Engineer: Our target is the pesticidal crystal protein Cry22Aa Ig-like domain-containing protein, from Bacteria; the chain shown may be only one domain of it. The binder is a minibinder of 79 residues. Here are the two sequences.

Target: MKTTKLAIATILMISVASTSCKKGCMDGDAENYSSEAKKDDGSCVYAPTITLNGQSTITLSVGDTYTELGATAENADGSTAEVTVDNSDVNTSQVGTYTVTYSAENEHGEALVTRTVIVEINQSSYLVNWAVDCPDCGTTTFPLADPTVTAGATESDLLLDGFFTLVGGTAEATISGTSITFPQQTISITGGQIDFSGTGTMNSSGTAFTVDFTYDNTVPLVGGSGTATATYTKQ
Starting binder: NEILIRLIEEIIRILIRLILDVERRERRAREEARRNGPNGGPGGEPDEEELRRLKAELKELRAEFQEAMQMLQAAKAAA

Backbone model:
């Protein structure tokens, strides 16, 4: 009789333990998530939630100023958490993709969010003053001058005003990434014309670009044809 | 007549030389200002009045060059 009462009590103790639901945090997003929890006991705790101010990807032209837009952080109870910003990787003087890191922590955990900053060569990279050097241009046959560069018809187009020393003129160019192209074109003057085209490359700092020109100048006394490599350096 | 054409051509050659000299002087003025910048010299900005004068001179010489080219074209067409 005692063994039967002990066995029933043992079975009841086992049954109570087996039917007792393990309590804990059932939310997989919580810091104290328990995969064994069968009932939520309201114990879930969370790291802060970080929200970026503005876009998560920012695109700048090389040489632009980086403006820190910041982020906000909020605890689960609605209180604010302090955000630590690390934007020391951003180098707007070089083409590249940079990461800004935002962190916030509370007594429960840490949150971490990033912003991507892309620094590129685009139209605005060219809208500065340039000095040209072209030792192979000849004195009169393809005499390049320091241009005034303005935006053309599209975001990919440039106008180089004052293109030639002797007559000025405006050259047209198109850009794609670091590439610059002068499509086949003509600058006409009294008594002749200068036909030319070129292809070139901007460096990764946006401080110099080279162009390989092909030209045919039919202007009397000064004309000639050939090829030349020009270097344009940012003033 | 051939003598007139040669005179106009010589004027054009002189104008070309003058244009190239003004451009060289302008480039030199900018280069000197850069070398005399804050770390190797003071506000190394170019003399704006000098550069303005050189740019005005360049514009005038280019206009004279174009006019001389028109005269050459007319002289050759009459011959």
């Amino acid at each position: 009789m005692k063994t039967t009462k002990l066995a029933i009590a043992t079975i009841l103790m086992i049954s109570v333990a087996s039917t007792s639901c393990k309590k804990g945090c059932m939310d997989g997003d919580a810091e104290n998530y328990s995969s064994e929890a069968k009932k939520d006991d309201g114990s879930c705790v969370y790291a802060p939630t970080i929200t970026l101010n503005g876009q998560s990807t920012i695109t700048l032209s090389v040489g632009d100023t980086y403006t820190e837009l910041g982020a906000t952080a909020e605890n689960a109870d609605g209180s604010t958490a302090e955000v630590t910003v690390d934007n020391s990787d951003v180098n707007t003087s070089q083409v590249g993709t940079y990461t800004v890191t935002y962190s916030a922590e509370n007594e429960h955990g840490e949150a971490l969010v990033t912003r991507t900053v892309i620094v590129e060569i685009n139209q605005s990279s060219y809208l500065v003053n340039w000095a040209v050097d072209c030792p192979d241009c000849g004195t009169t046959t393809f005499p390049l001058a320091d241009p005034t560069v303005t935006a053309g018809a599209t975001e990919s187009d440039l106008l180089l005003d004052g293109f030639f020393t002797l007559v000025g003129g405006t050259a047209e160019a198109t850009i794609s990434g670091t590439s610059i192209t002068f499509p086949q074109q003509t600058i006409s003057i009294t008594g002749g014309q200068i036909d030319f085209s070129g292809t070139g490359t901007m460096n990764s700092s946006g401080t110099a670009f080279t162009v390989d020109f092909t030209y045919d100048n039919t202007v009397p006394l000064v004309g000639g044809s050939g090829t030349a490599t020009a270097t344009y350096t940012k003033q | 007549n051939e003598i007139l054409i040669r005179l106009i051509e010589e004027i054009i050659r002189i104008l070309i030389r003058l244009i190239l000299d003004v451009e060289r002087r302008e480039r030199r003025a900018r280069e000197e200002a850069r070398r005399n910048g804050p770390n190797g010299g003071p506000g190394g900005e170019p003399d704006e009045e000098e550069l303005r004068r050189l740019k005005a001179e360049l514009k005038e010489l280019r206009a004279e060059f174009q006019e001389a080219m028109q005269m050459l074209q007319a002289a050759k067409a009459a011959a």

How does the starting design sit on the target?

Analyst: It lays two helices against the target. On helix 1, E9 and I12 rest on the target's L221, I16 on L166 and V222, and I19 on L166. Further along, E23 touches T165 and R30 forms a salt bridge with D146. On helix 2, the side chain of R62 hydrogen-bonds to the backbone of F164 and T165 and also lies against T165 and L166. F65 covers V167, M69 sits on T190 and P220, and Q70 meets T190. So the target offers a greasy surface, some exposed backbone and an acidic residue.

Engineer: How far can I trust what you say about binding?

Analyst: Treat it as prediction. The structures are computed, and the binding calls are derived from those structures; nothing here is measured.

Engineer: Then start with I12V, L58Y and M69Q together. Is predicted binding lost with these edits?

Analyst: Yes, predicted binding declines heavily, and the starting design remains the best design so far. I12 sat on the target's L221 and M69 on T190 and P220, while L58, also on helix 2, had no steady contact. With the edits, the model can't place the binder reliably, so there are no new contacts to read. One likely factor is Q69, whose polar end suits P220 less well than methionine does, but the three edits aren't separated.

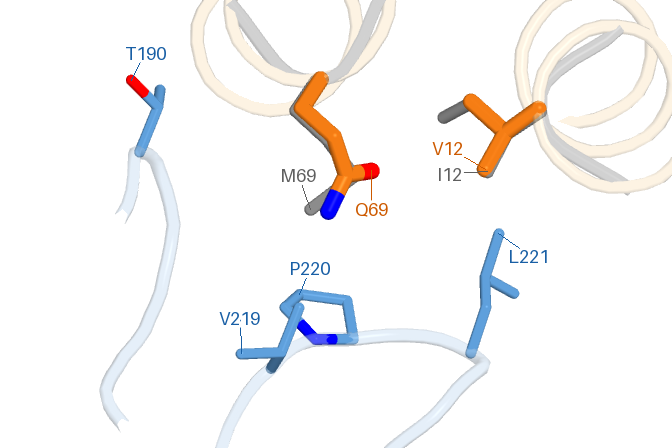
Close-up of I12V and M69Q, with the variant laid onto the earlier design's pose and the target's T190, V219, P220 and L221 drawn; old side chains are gray, new ones orange and target residues blue. The close-ups each come from a single predicted structure, whose polar contacts are dashed; the description keeps to bonds found in a majority of the models.

Engineer: The next mutant changes E23N and R27K on helix 1 and D47L at the start of helix 2. Would the complex with the target be more or less stable?

Analyst: More stable, by a large predicted margin, so N23, K27 and L47 are carried forward. N23 still touches the target's T165, as E23 did. R27 had only slight contact with V132 and D146, whereas K27 hydrogen-bonds through its side chain to the backbone of V132 and forms a salt bridge with D146. L47 touches nothing on the target, and neither did D47. L20, which isn't edited, now reaches T165 and L166. The new charge pairing at D146 probably helps, though the edits came as a set.

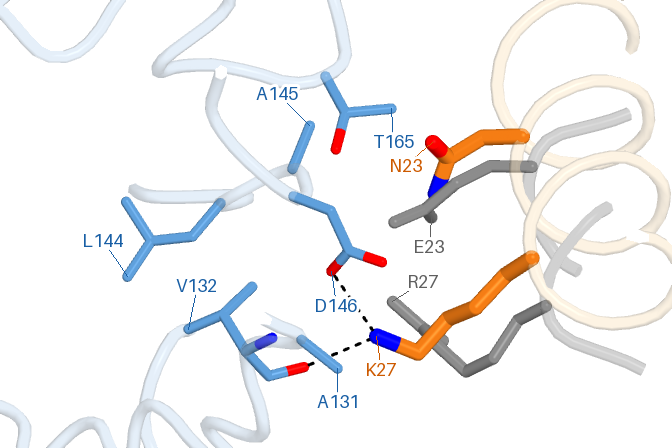
Close-up of E23N and R27K, with the target's A131, V132, L144, A145, D146 and T165.

Engineer: From there, take I19M, R34Y and R62M. Will they let the binder engage the target more strongly?

Analyst: No, much less strongly, by prediction, and the best design so far stands. Before the edits, I19 lay on T165 and L166, R34 on Q235 near the end of helix 1, and R62 held the backbone of F164 and T165 while covering L166 and V167. Afterwards the predicted placement is too uncertain to give contacts. A reasonable inference is that M62 costs the binder its hydrogen bonds, since methionine's side chain is a poor substitute for arginine's there.

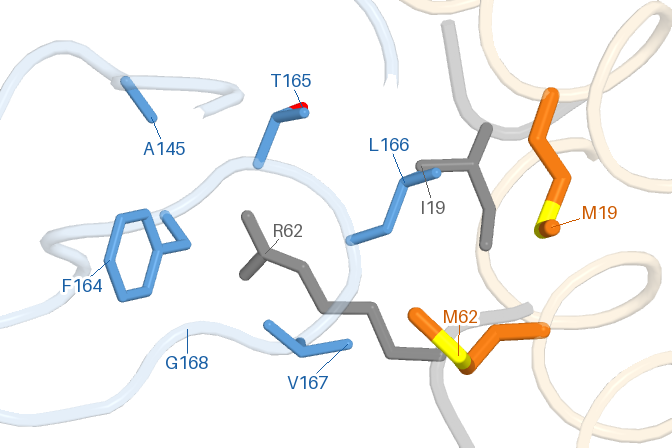
Close-up of I19M and R62M, with the target's A145, F164, T165, L166, V167 and G168.

Engineer: What about I12Y, R62D and Q66F? Is binding to the target worse or better?

Analyst: Much worse, as predicted, so none of these edits is kept. I12 had been against L221, R62 had been bonded to the backbone of F164 and T165, and Q66, one turn further along helix 2, had only light contact with V167, I189 and T190. No dependable pose emerges for the mutant. R62D may matter most, because it replaces a long, positive side chain with a short, negative one, but the bulky rings at 12 and 66 arrive with it.

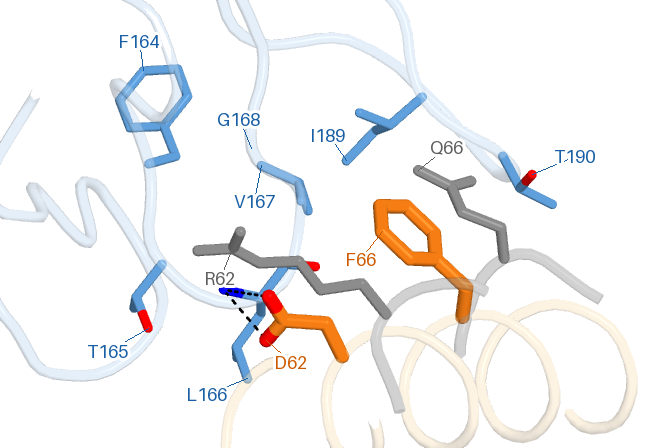
Close-up of R62D and Q66F, with the target's F164, T165, L166, V167, G168, I189 and T190.

Engineer: Try R62D again, now with R34K and F65M. Is this variant a stronger binder than the best design so far?

Analyst: No, it is predicted to be far weaker, and the best design so far is unchanged. R34 rested on Q235, R62 made its backbone hydrogen bonds, and F65 covered V167. The model again finds no trustworthy arrangement. R34K keeps its positive charge, so lost charge at 34 can't be the reason. Suspicion falls on the reversed charge at 62, with the loss of the aromatic ring at 65 as a second candidate.

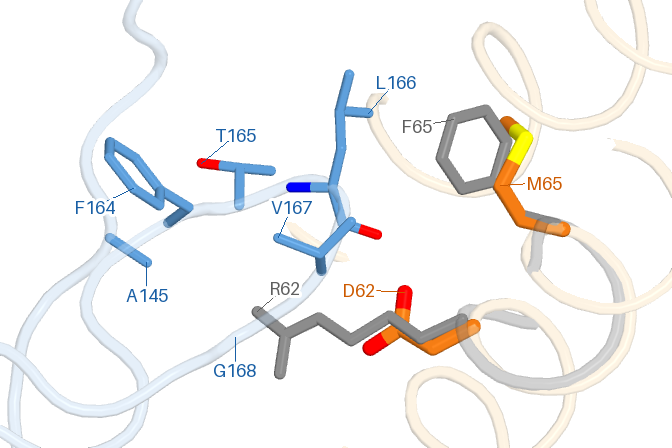
Close-up of R62D and F65M, with the variant laid onto the earlier design's pose and the target's A145, F164, T165, L166, V167 and G168 drawn.

Engineer: Now R13P, R34M and L58P. Is predicted binding lost?

Analyst: Yes, with a large predicted drop, so the edits are dropped. R13 on helix 1 only grazed L221, L58 on helix 2 only grazed T165, and R34 lay on Q235. The mutant's position on the target can't be read with confidence. The small contacts at 13 and 58 suggest the trouble lies in the binder itself: proline tends to break helices, and here each helix receives one.

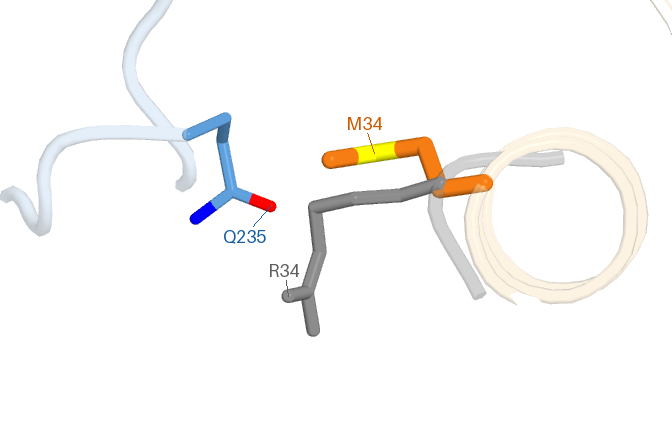
Close-up of R34M, with the variant laid onto the earlier design's pose and the target's Q235 drawn.

Engineer: If E9D, I12K and L72Q went into the binder, would the complex be more or less stable?

Analyst: Much less stable, according to the prediction, and the best design so far keeps its place. E9 and I12 both sat on L221, and L72 near the end of helix 2 came lightly against P220 and L221. After the edits, the model offers no firm pose. K12 is a plausible culprit, since it brings a charge to the greasy L221, but all three edits alter the same neighborhood and can't be told apart.

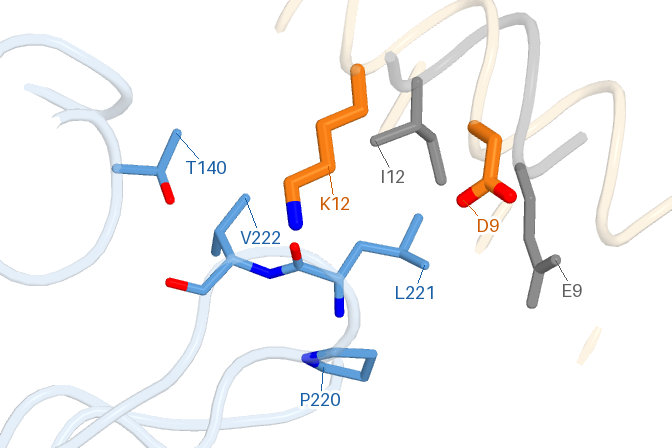
Close-up of E9D and I12K, with the variant laid onto the earlier design's pose and the target's T140, P220, L221 and V222 drawn.

Engineer: I16R, Q70L and L72Y come next. Will they let the binder engage the target more strongly?

Analyst: No, far less strongly in the prediction, so nothing is carried forward. I16 had been buried against L166 and V222, Q70 had touched T190, and L72 had made slight contact with P220 and L221. The mutant's interface can't be resolved. The likeliest reason is R16, a large charged side chain where the target presents two greasy ones.

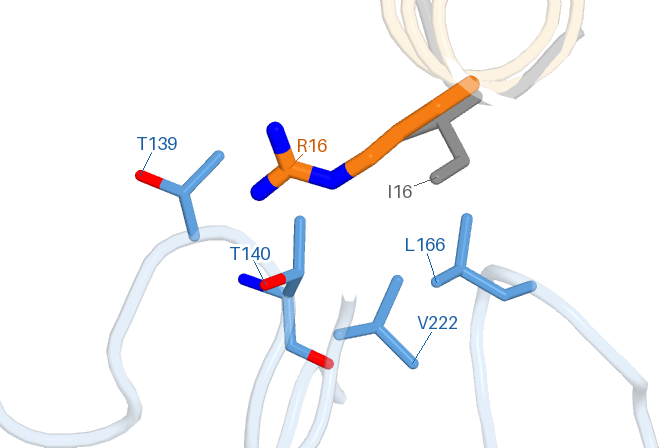
Close-up of I16R, with the variant laid onto the earlier design's pose and the target's T139, T140, L166 and V222 drawn.

Engineer: Is binding worse or better with N23H, K27F and M69A?

Analyst: Worse, by a wide predicted margin, and N23 and K27 stay in the best design so far. N23 touched T165, K27 bonded to the backbone of V132 and paired with D146, and M69 covered T190 and P220. None of this can be traced in the mutant, whose pose is unreliable. K27F removes the positive charge that met D146, which probably hurts, while M69A also strips away greasy bulk.

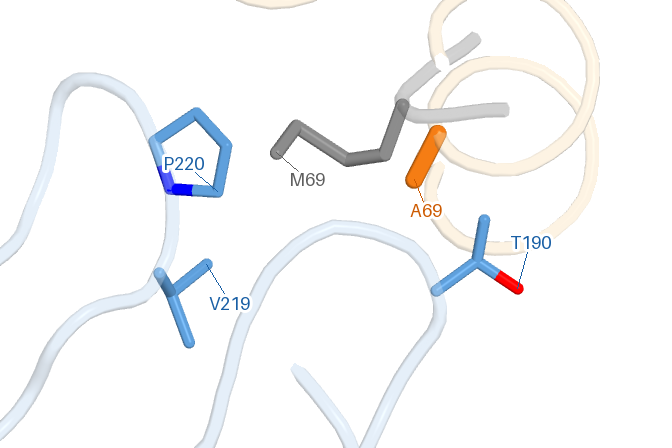
Close-up of M69A, with the target's T190, V219 and P220.

Engineer: Then I16A, L20S and L58A. Is that a stronger binder than the best design so far?

Analyst: No, it is predicted to be much weaker, so the best design so far holds. This time the binder settles in a different pose. I16 had lain on L166 and V222, but A16 has no steady contact. L20 had lain on T165 and L166, but S20 only comes near D146. L58 had grazed T165, and A58 meets nothing lasting. The shared theme is lost greasy bulk, which may be why the original placement isn't kept.

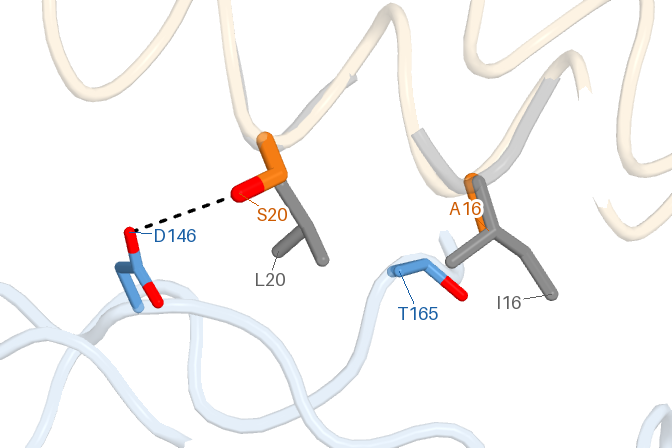
Close-up of I16A and L20S, with the old binder laid onto the new pose and the target's D146 and T165 drawn.

Engineer: The next mutant has G41S in the loop between the helices, plus Q66K and Q70A on helix 2. Is predicted binding lost?

Analyst: No, it improves plainly in the prediction, so S41, K66 and A70 join the best design so far. Q66 made only light contact, whereas K66 hydrogen-bonds through its side chain to the backbone of V167 and lies on V167 and I189. A70 still touches T190, as Q70 did, and position 41 is clear of the target before and after. M69 also gains I189 and V219, and Q73 gains G191, while L20 gives up T165. The new bond from K66 is the clearest candidate reason, though not an isolated one.

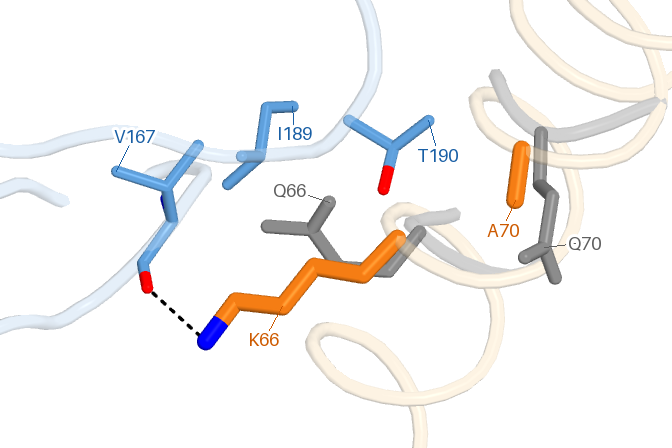
Close-up of Q66K and Q70A, with the target's V167, I189 and T190.

Engineer: Building on that, N23H, R30K and M69L. Is the complex more or less stable?

Analyst: Less stable, a plain predicted loss, so these edits are left out. H23 keeps T165 and adds A145. K30 keeps the salt bridge with D146 but not the closer packing R30 had there. L69 holds the same I189, V219 and P220 as M69. Unedited Q73 loses T190 and G191. Those are modest changes, and they don't show which edit is responsible.

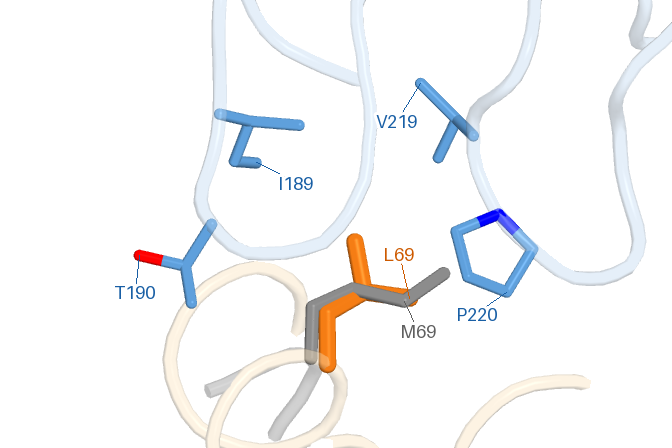
Close-up of M69L, with the target's I189, T190, V219 and P220.

Engineer: Will E50R, R62Q and M69V let the binder engage the target more strongly?

Analyst: No, about as strongly, by prediction, so the best design so far stays. R62 had bonded to the backbone of F164 and T165 and covered L166, V167 and G168; Q62 keeps the bond to T165 and the contact with V167. V69 keeps I189 and P220 but trades V219 for G191. Position 50 never touches the target. F65 gains L166, while L20 loses it and Q73 loses T190. R30 replaces R34 on Q235, and E26 comes near D146, where two negative charges should repel. Glutamine can still hydrogen-bond, which may soften the loss of arginine.

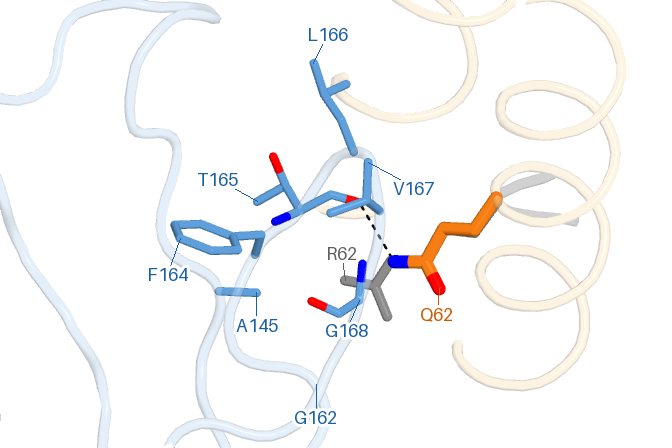
Close-up of R62Q, with the target's A145, G162, F164, T165, L166, V167 and G168.

Engineer: Keep R62Q and M69V, but pair them with A29T on helix 1. Worse or better?

Analyst: Neither; predicted binding is about unchanged, and the best design so far isn't replaced. Q62 again bonds to the backbone of T165, now resting on L166 and V167, and V69 again has I189, G191 and P220. Position 29 makes no steady contact either way. F65 gains L166 and L72 gains P220, while L20 loses L166 and Q73 loses T190. The gains and losses may simply offset each other.

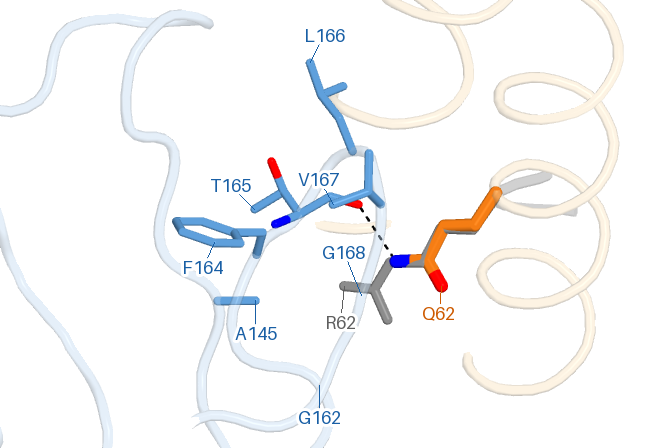
Close-up of R62Q in the mutant that also carries A29T and M69V, with the target's A145, G162, F164, T165, L166, V167 and G168.

Engineer: And R62Q without M69V, alongside E26I and G43R? Is it a stronger binder than the best design so far?

Analyst: No, it is predicted to be roughly equivalent, so there is no change to carry forward. Here Q62 keeps both backbone bonds, to F164 and T165, and lies on T165, L166 and V167. I26 comes only lightly near D146, and R43 in the loop touches nothing. Elsewhere, K27 loses its salt bridge with D146, I16 loses L166 and R34 loses Q235, while R30 reaches A131 and F65 reaches V222. Glutamine's retained bonds may help explain the level result.

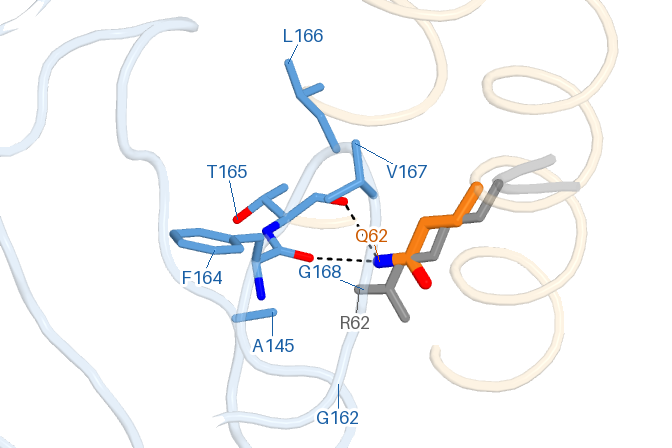
Close-up of R62Q in the mutant that also carries E26I and G43R, with the target's A145, G162, F164, T165, L166, V167 and G168.

Engineer: Now M69V without R62Q, alongside I14E and P46E. Is predicted binding lost?

Analyst: No, it's preserved at about the same level, and the best design so far remains. V69 keeps I189, V219 and P220 and adds G191. Positions 14 and 46 have no steady target contact before or after. F65 gains L166 and L72 gains P220, while Q73 loses T190. Valine is smaller than methionine but still greasy, which probably suits this patch well enough.

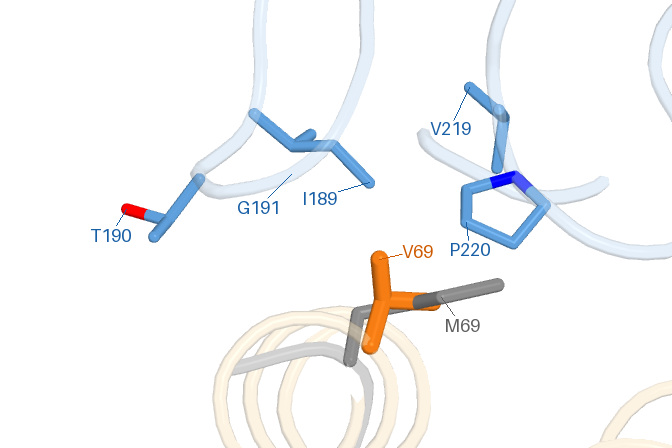
Close-up of M69V, with the target's I189, T190, G191, V219 and P220.

Engineer: What if E9I, R62L and K66I go in? More or less stable?

Analyst: Far less stable, the prediction says, so all three are rejected. E9 had sat on L221, R62 had bonded to the backbone of F164 and T165, and K66 to that of V167. The mutant has no pose firm enough to describe. Leucine and isoleucine side chains can't form hydrogen bonds, so losing both anchors on helix 2 is a sensible explanation, with E9I as a possible contributor.

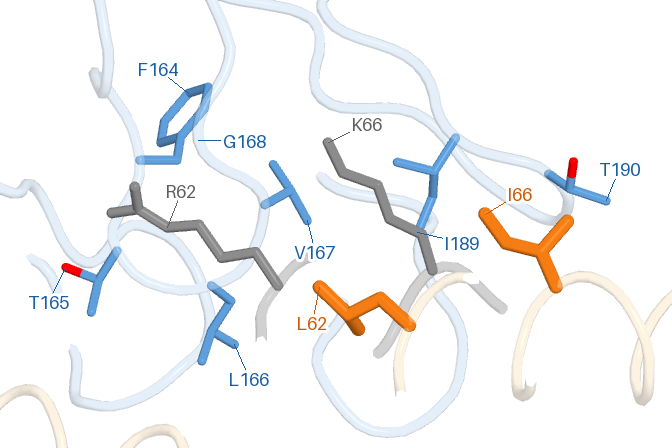
Close-up of R62L and K66I, with the variant laid onto the earlier design's pose and the target's F164, T165, L166, V167, G168, I189 and T190 drawn.

Engineer: Last, N23Y with R62Q and M69V. Will this engage the target more strongly?

Analyst: No, about as strongly, as far as the prediction can tell, so the edits aren't adopted. Y23 does more than N23: it touches A145 and T165 and hydrogen-bonds to D146, both backbone and side chain. But Q62 keeps only its bond to the backbone of T165, and V69 swaps V219 for G191. K27 packs against D146, F65 gains L166 and L72 gains P220, while I19 loses T165 and Q73 loses T190. Tyrosine's extra bonds may be offset by the thinner contact at 62.

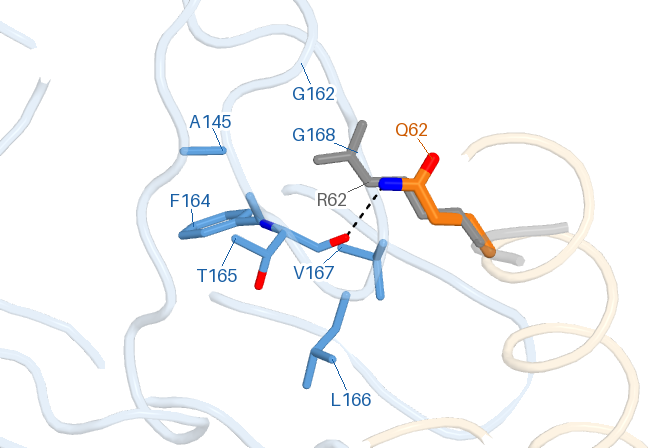
Close-up of R62Q in the mutant that also carries N23Y and M69V, with the target's A145, G162, F164, T165, L166, V167 and G168.

Engineer: So which design finishes as the overall best?

Analyst: The one carrying E23N, R27K, D47L, G41S, Q66K and Q70A. It is predicted to bind far better than the starting design.

Final binder: NEILIRLIEEIIRILIRLILDVNRREKRAREEARRNGPNGSPGGEPLEEELRRLKAELKELRAEFKEAMAMLQAAKAAA

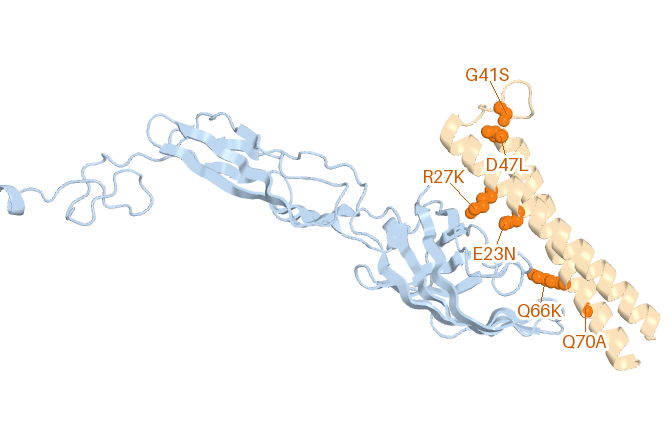
The whole final complex, with the target in pale blue, the binder in pale orange and the side chains that differ from the start as orange spheres.

Engineer: What does this target want from a binder?

Analyst: The predictions favor a greasy face on helix 1: I12, I16, I19 and L20 against T165, L166, L221 and V222. Every mutant that changed one of them fell far, whether the newcomer was charged, polar or just a different size, though always in company with other edits.

Near D146, they favor positive charge, from K27 and R30. Position 23 accepts asparagine or tyrosine; histidine appeared only in mutants that lost ground.

On helix 2, position 62 needs a side chain that can bond to the backbone of F164 and T165. Arginine does this, and glutamine roughly holds level. Aspartate, methionine and leucine all came with heavy losses. K66 adds a similar bond at V167, and F65 covers V167 beside it. Position 69 wants moderate greasy bulk: methionine or valine, with glutamine and alanine poor bets and leucine unresolved. Small alanine suits position 70.

Engineer: And what should I avoid?

Analyst: The predictions argue against charge facing L166 or L221, negative charge at 62, purely greasy side chains at 62 and 66 together, and proline within the helices. I'd also leave E9 and R34 alone, since each mutant that changed them fell far, even if neither was tested by itself.